Side-chain swaps in a minibinder against a Cucumis retrotransposon protein

Target, a retrotransposon protein from Cucumis (possibly one domain of it): MSIRPGCSSESRTSSSRSKKKRVDQTANTVEIIRNTMEYANNQLKVIAEGPNLQRQDERASRAEVVRQLQEVPELSTRDRVRLMWKIMRNIDDMKAFLEVPNELKLDYCMGILKDNA

Starting minibinder: QEAFRRLLSGRPPTAEDFFEAEDEFFDELDEAVEDGSDEEAAALERRYITFSRLYAAFRRRHAQ

Folding the sequences together gives this model.
Amino acid sequence: MSIRPGCSSESRTSSSRSKKKRVDQTANTVEIIRNTMEYANNQLKVIAEGPNLQRQDERASRAEVVRQLQEVPELSTRDRVRLMWKIMRNIDDMKAFLEVPNELKLDYCMGILKDNA
Amino acid sequence: QEAFRRLLSGRPPTAEDFFEAEDEFFDELDEAVEDGSDEEAAALERRYITFSRLYAAFRRRHAQ
Repeated sequence: MSIRPGCSSESRTSSSRSKKKRVDQTANTVEIIRNTMEYANNQLKVIAEGPNLQRQDERASRAEVVRQLQEVPELSTRDRVRLMWKIMRNIDDMKAFLEVPNELKLDYCMGILKDNA
Repeated sequence: QEAFRRLLSGRPPTAEDFFEAEDEFFDELDEAVEDGSDEEAAALERRYITFSRLYAAFRRRHAQ
């Protein structure tokens, strides 16, 4: 059996012409499916990256809270740890702390500590 | 504290290592607030500061 790349492959060209008509419809269908799969894959990518970016933002906020607590010299180590416990699990609580002007941070922290049971 | 110790091993950490260390930190924070000594509180504070520096370096290496 000789391997003649043009001969046996190209004889399937005639068979491909009958299938070419259906292959054109199939190729159109395959293209629609491929485009749908690409869209779905892009949406999965966005979904996967969104939570990761949010977690990175939350972790950056926690680091900043700890840094700013260190900058309030009136707080004891126990007070800072209690504030970390109260603030750092809830992004809304962290944002509220971070938005307090530096001049008011001590008063804000003492208010949280008074409410701590 | 096992997960935090792995961050200090000197070998490249993974994102999972940081997730585990942070979860471990909050578990220990719960205990320290309730019954911890001043020494335990100080140690936890230092640990989170160190964790934060390690995580910032990790992010810089993987940021684009």

All structures here are computed rather than measured, so every effect on binding is a prediction.

Step 1. With F26R, the binder's predicted grip on the target loosens. Phe26, in the binder's second helix, rests against target Arg62, Met88 and Arg89 and makes a backbone hydrogen bond to Arg89. The variant cannot be placed reliably on the target. A likely reason is that arginine removes a broad nonpolar surface and brings positive charge between two target arginines. The starting design remains the current lead.

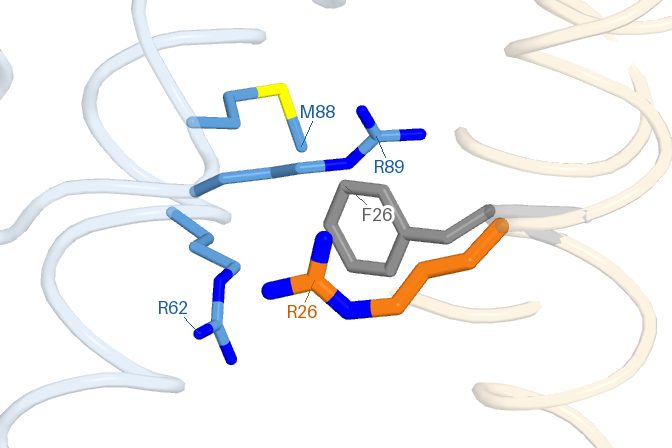
F26R, laid onto the earlier design's pose, with the old side chain in gray, the new one in orange, and target Arg62, Met88 and Arg89 in blue. The close-ups each come from a single predicted structure, whose polar contacts are dashed; the text follows the consensus of the predictions, so the two can differ.

Step 2. What G36N and F51W do together is reduce predicted binding. Binder Gly36, in the loop between the second and third helices, makes a backbone hydrogen bond to target Arg78, while binder Phe51, in the third helix, lies against target Arg59. The variant's binding position is uncertain. Asparagine may restrict the loop, or tryptophan may be too bulky, but the effects cannot be separated. Neither swap is kept.

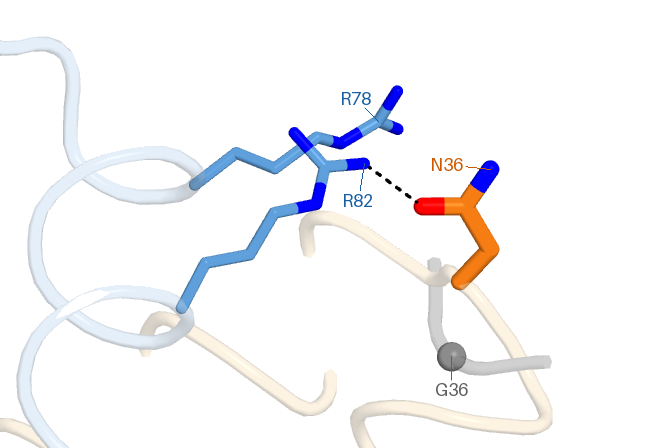
G36N, shown with target Arg78 and Arg82.

Step 3. Under I49V and S52A, predicted affinity goes up. Both sit in the binder's third helix. Ile49 lies against target Val66 and Gln70, which the shorter valine only brushes. Conversely, Ser52 scarcely reaches target Ala63, whereas alanine settles against it. A small, nonpolar, helix-favoring residue plausibly suits that spot, although the gain belongs to the pair. This variant becomes the current lead.

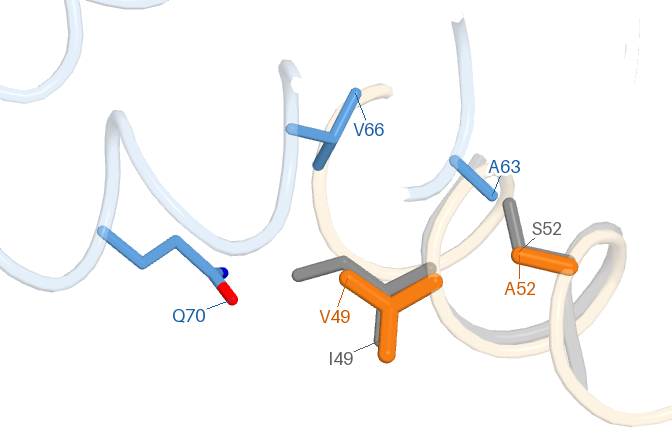
I49V and S52A, shown with target Ala63, Val66 and Gln70.

Step 4. The modeled grip of the F25M and V33L variant loosens sharply. In the binder's second helix, Phe25 covers target Met84, and Val33 sits against target Trp85 while its backbone hydrogen-bonds to target Arg78. No dependable arrangement emerges for the variant. Trading a rigid ring for a flexible chain could weaken the first contact, and leucine could crowd the second. Both swaps are dropped.

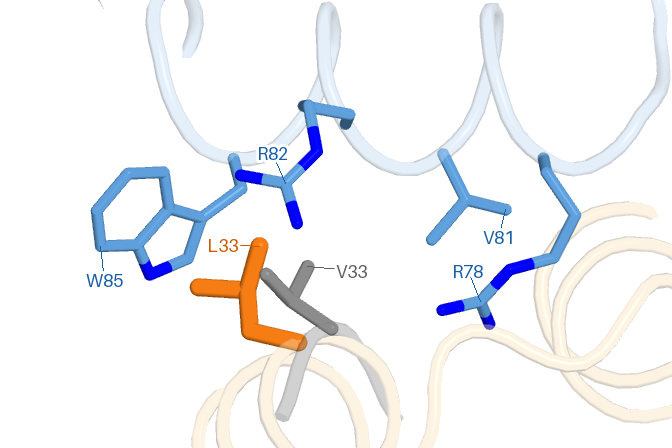
V33L, laid onto the earlier design's pose, with target Arg78, Val81, Arg82 and Trp85.

Step 5. The effect of V33A with A52L is a large reduction in predicted binding. The model gives no trustworthy placement for this variant. Alanine at binder position 33 would offer less surface to target Trp85, and leucine at 52 may not fit where alanine meets target Ala63. Both a larger and a smaller replacement for Val33 have now fared badly, though each came with a second swap. The current lead stands.

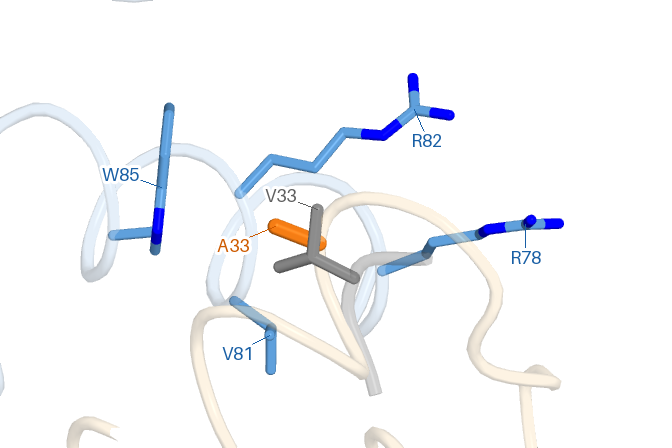
V33A, shown with target Arg78, Val81, Arg82 and Trp85.

Step 6. Under F19E, predicted affinity goes up greatly. Phe19, early in the binder's second helix, only grazes target Arg59 in the current lead. Glutamate makes light contact with both target Arg55 and Arg59, while binder Asp38 loses some contact with target Arg78. These small shifts do not explain so large a gain, but replacing an underused hydrophobic ring with a negative charge near arginines may be favorable. The swap is carried forward.

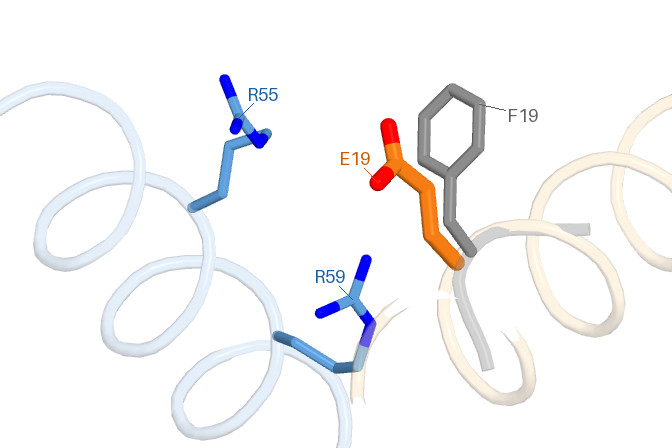
F19E, shown with target Arg55 and Arg59.

Step 7. With E34D, the predicted grip tightens. Glu34, in the loop after the binder's second helix, has no lasting contact with the target, but aspartate forms a salt bridge with target Arg82. Neighboring binder Val33 gains backbone hydrogen bonds to target Arg78 and Arg82, while binder Phe26 loses its bond to target Arg89. Since the charge is unchanged, the shorter side chain probably positions it better. Asp34 joins the current lead.

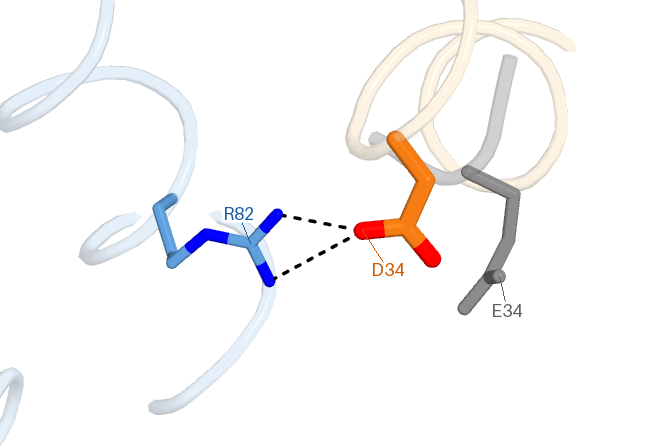
E34D, shown with target Arg82.

Step 8. What E19S and F51Y do is greatly reduce predicted binding. Serine at binder position 19 stays faintly in touch with target Arg59 but no longer reaches target Arg55. Tyr51 lies against target Arg59 as phenylalanine does. Elsewhere, binder Phe25 gains contact with target Met88, and binder Glu45 loses a hydrogen bond to target Gln70. Removing the charge at 19 is a plausible cause given step 6, though tyrosine may contribute. Neither swap is retained.

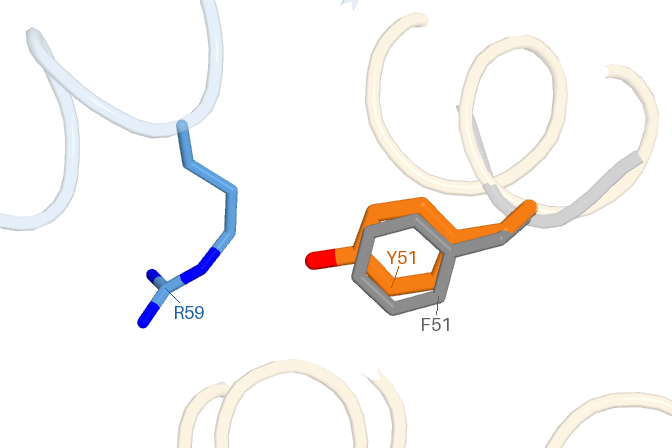
F51Y, shown with target Arg59.

Step 9. Under R59L, predicted affinity goes down. The binder's own Arg59, late in its third helix, forms a salt bridge with target Asp57. Leucine leans on target Gln56 instead. Hydrogen bonds from binder Val33 to target Arg82 and from binder Glu45 to target Gln70 also disappear. The nonpolar contact apparently cannot replace the charge pair, and the current lead keeps its arginine.

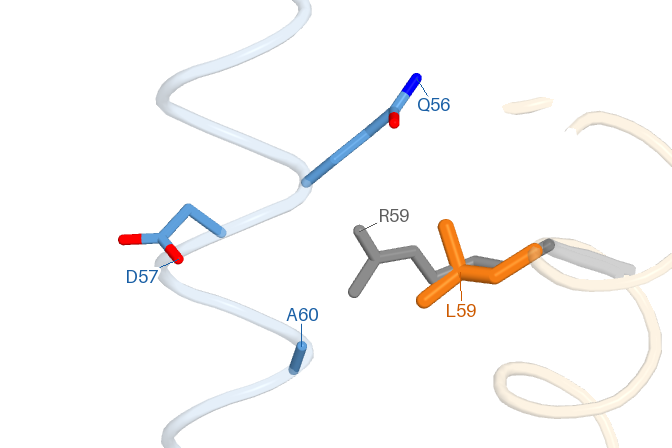
R59L, shown with target Gln56, Asp57 and Ala60.

Step 10. The computed grip of the A41L and E45D variant tightens. In the binder's third helix, Leu41 keeps alanine's contact with target Val81 and also reaches target Arg78. Asp45 preserves the salt bridge to target Arg80 and the hydrogen bond to target Gln70, but now rests against target Thr77 rather than Arg80.

Farther along, binder Val49 settles against target Gln70, and binder Tyr55 gains contact with target Ala60 and a hydrogen bond to the backbone of target Gln56. Binder Phe25 and Tyr48 lose contact with target Met84, and binder Val33 loses its bond to target Arg78. The helix seems to seat better overall, though neither swap can be credited alone. Both enter the current lead.

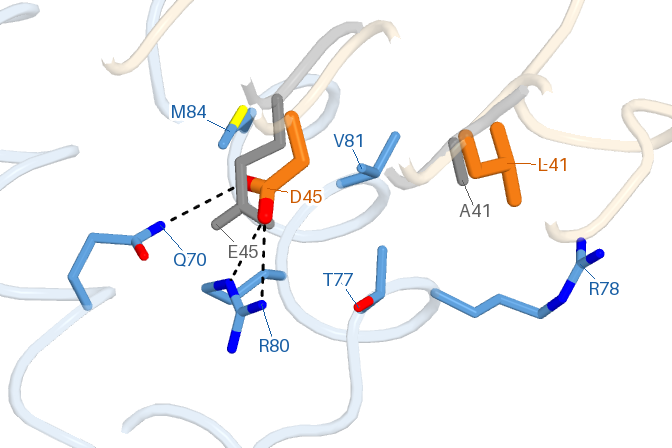
E45D and A41L, shown with target Gln70, Thr77, Arg78, Arg80, Val81 and Met84.

Step 11. Together, F26Y and L29V sharply reduce predicted binding. In the binder's second helix, Tyr26 still meets target Arg62 and Met88 and hydrogen-bonds to the Met88 backbone, but loses target Arg89. Val29 keeps target Trp85 while exchanging Met84 for Val81. Binder Ala52 gains target Val66, but binder Val33 and Asp34 lose their bonds to target Arg82, and binder Tyr48 leaves target Arg62. These modest changes in shape appear to disturb much of the interface, and both are discarded.

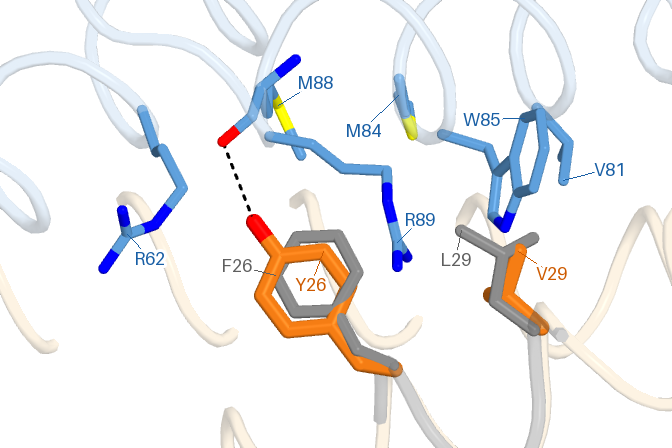
F26Y and L29V, shown with target Arg62, Val81, Met84, Trp85, Met88 and Arg89.

Step 12. Under Y48M, predicted affinity holds about steady. Tyr48, in the binder's third helix, spans target Arg62, Val66 and Met88, whereas methionine contacts Val66 and Met84. Binder Phe26 regains its backbone bond to target Arg89 and binder Ala52 reaches target Val66, but binder Glu19 loses the salt bridge it makes with target Arg55 in the current lead. Gains and losses seem to balance, and the swap is not adopted.

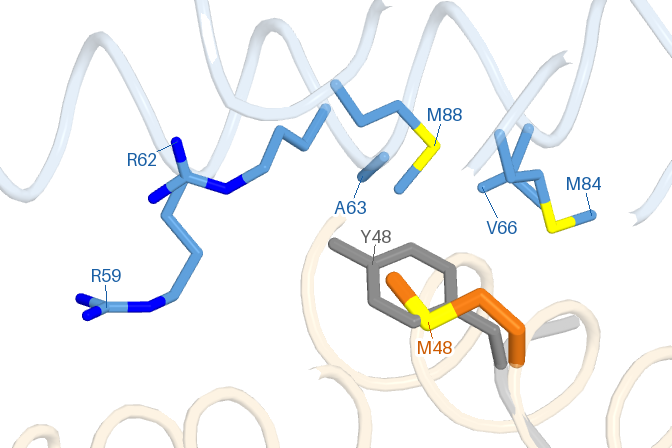
Y48M, shown with target Arg59, Arg62, Ala63, Val66, Met84 and Met88.

Step 13. With R5E and Y48M, the predicted grip neither tightens nor loosens appreciably. Position 5, in the binder's first helix, makes no sustained target contact with either charge. Binder Met48 again meets target Val66 and Met84, and binder Ala52 again reaches target Val66. Comparison with step 12 suggests that the charge reversal adds little. The current lead is unchanged.

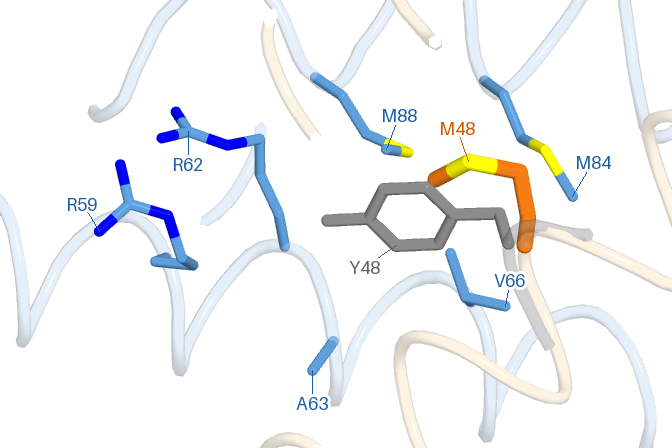
Y48M, shown with target Arg59, Arg62, Ala63, Val66, Met84 and Met88.

Step 14. What Q1P and R46A do, essentially, is leave predicted binding as it was. Position 1 is the binder's amino terminus and position 46 lies in its third helix. Neither engages the target consistently before or after the change, which probably accounts for the lack of effect. The swaps are not kept.

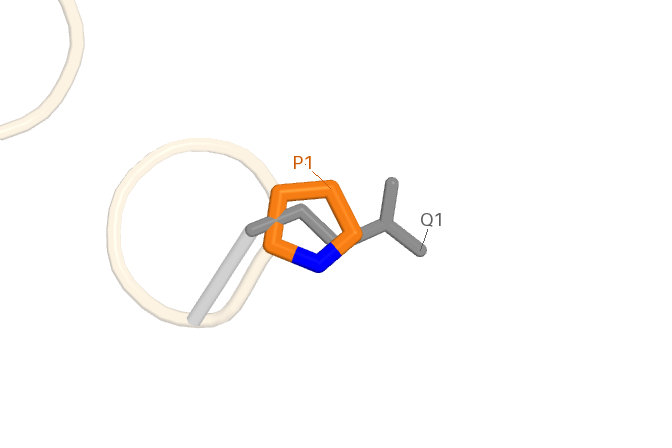
Q1P, with no target residue near enough to be drawn.

Step 15. Under R59E, predicted affinity goes down. Binder Arg59 now hydrogen-bonds to the backbone of target Gln56 as well as pairing with target Asp57. Glutamate does neither and only skims target Gln56 and Ala60. Binder Tyr55 also loses its bond to target Gln56, and binder Asp45 leaves target Thr77. As with leucine, the lost salt bridge is a likely cause, perhaps joined here by repulsion from target Asp57. The arginine stays.

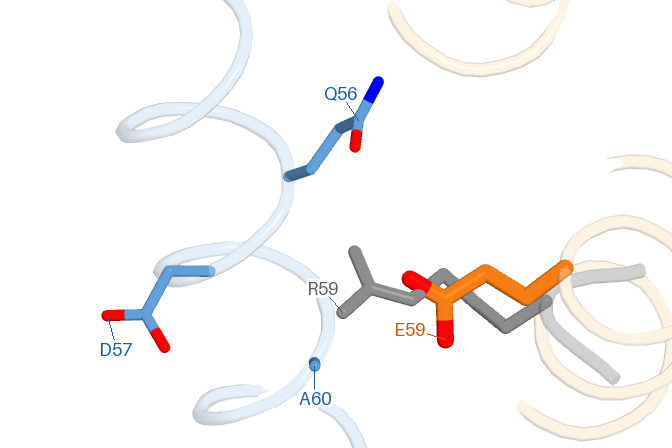
R59E, shown with target Gln56, Asp57 and Ala60.

Step 16. The modeled grip of the E20D variant is about unchanged. Although it adjoins binder Glu19 in the second helix, position 20 has no persistent target contact as either acid. Unlike the same substitution in step 7, shortening this side chain brings it no partner. The current lead retains Glu20.

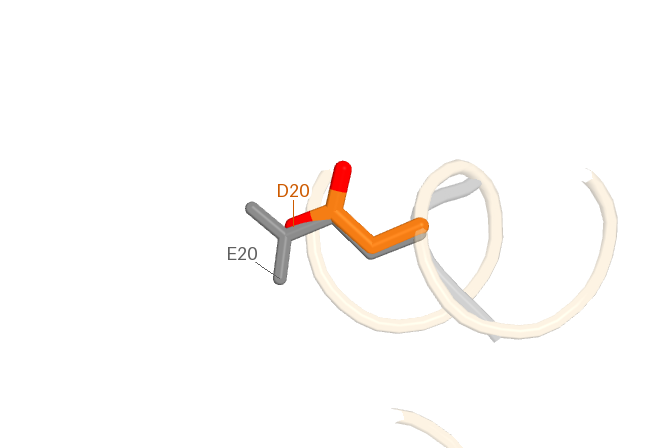
E20D, with no target residue near enough to be drawn.

Step 17. The effect of E19W with E22A is a steep fall in predicted binding. Binder Glu19 forms a salt bridge with target Arg55 and lies along target Arg59. Binder Glu22, a helical turn away, rests against target Arg59 and Arg62 and forms salt bridges with both. The variant has no well-defined placement, plausibly because this arginine cluster loses its acidic partners. Both swaps are set aside.

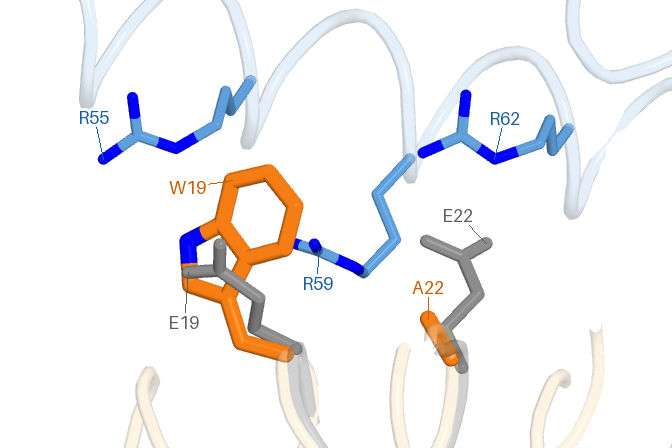
E19W and E22A, laid onto the earlier design's pose, with target Arg55, Arg59 and Arg62.

Step 18. Under E22K, predicted affinity goes down sharply. The model again cannot settle on how the binder sits. Lysine would replace the salt bridges to target Arg59 and Arg62 with like charges facing each other. This single swap shows that binder position 22 matters in its own right and, with step 17, suggests a need for negative charge there. Glu22 is retained.

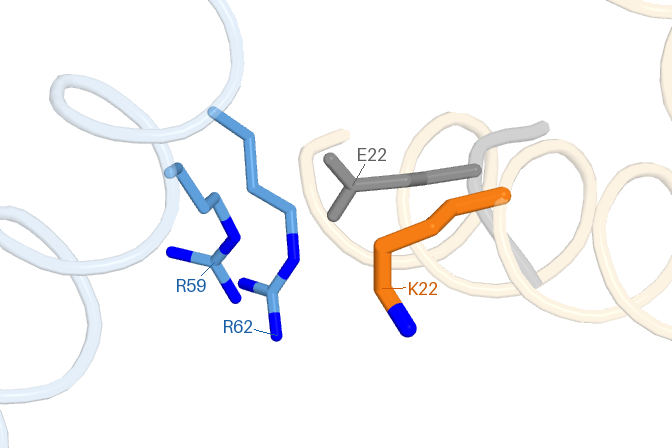
E22K, shown with target Arg59 and Arg62.

Step 19. With F18L and R59V, the predicted grip loosens greatly. Phe18, in the binder's second helix, just brushes target Arg59, and leucine loses even that. Valine at binder position 59 gives up the bonds to target Gln56 and Asp57 without finding a substitute. Binder Glu22 also lies less closely against target Arg59, and binder Val33 loses its bond to target Arg82. Losing the arginine fits steps 9 and 15, but the larger drop cannot be assigned to either swap. Neither is kept.

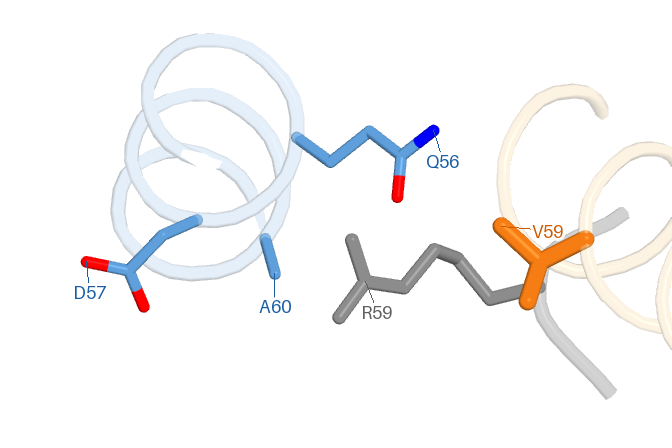
R59V, shown with target Gln56, Asp57 and Ala60.

The best design overall is the one from step 10, carrying F19E, E34D, A41L, E45D, I49V and S52A. It is predicted to bind far better than the starting design, and its interface is modeled with confidence.

Final minibinder: QEAFRRLLSGRPPTAEDFEEAEDEFFDELDEAVDDGSDEELAALDRRYVTFARLYAAFRRRHAQ

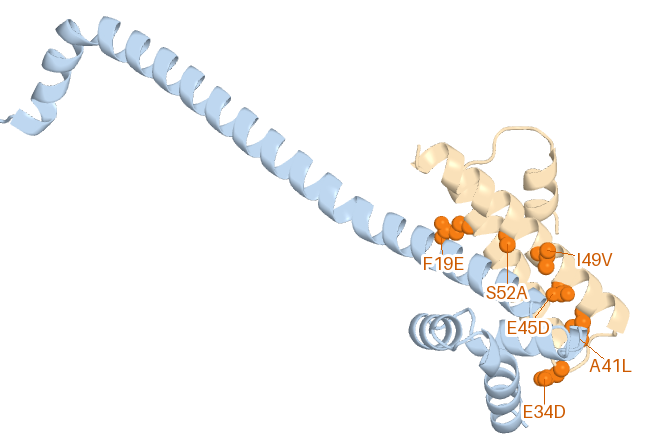
The whole final complex, with the target in pale blue, the binder in pale orange, and side chains that differ from the start as orange spheres.

For this arginine-rich surface, the predictions favor well-placed acids on the binder: Glu19 for target Arg55, Glu22 for Arg59 and Arg62, Asp30 for Arg89, Asp34 for Arg82, Asp38 for Arg78 and Asp45 for Arg80. Single swaps support positions 19, 22 and 34, while the others rest mainly on modeled contacts. Binder position 59 is the exception, where arginine is preferred opposite target Asp57.

Among these charges, the models favor closely fitted nonpolar side chains. Binder Phe26, Leu29 and Val33 cover the region around target Met84, Trp85 and Met88, and binder Leu41 meets target Val81. Small residues at binder positions 49 and 52 suit target Gln70 and Ala63, and binder Phe51 and Tyr55 lay their rings against target Arg59. Binder position 48 accepts tyrosine or methionine beside target Val66.

The predictions argue against positive charge at binder positions 22 and 26, and against removing the acid at 19 or the arginine at 59. Less certainly, because the swaps came in pairs, they discourage reshaping positions 25, 29, 33, 36 and 51 or enlarging 52. The changes tried at binder positions 1, 5, 20 and 46, which do not engage the target, offer no predicted gain.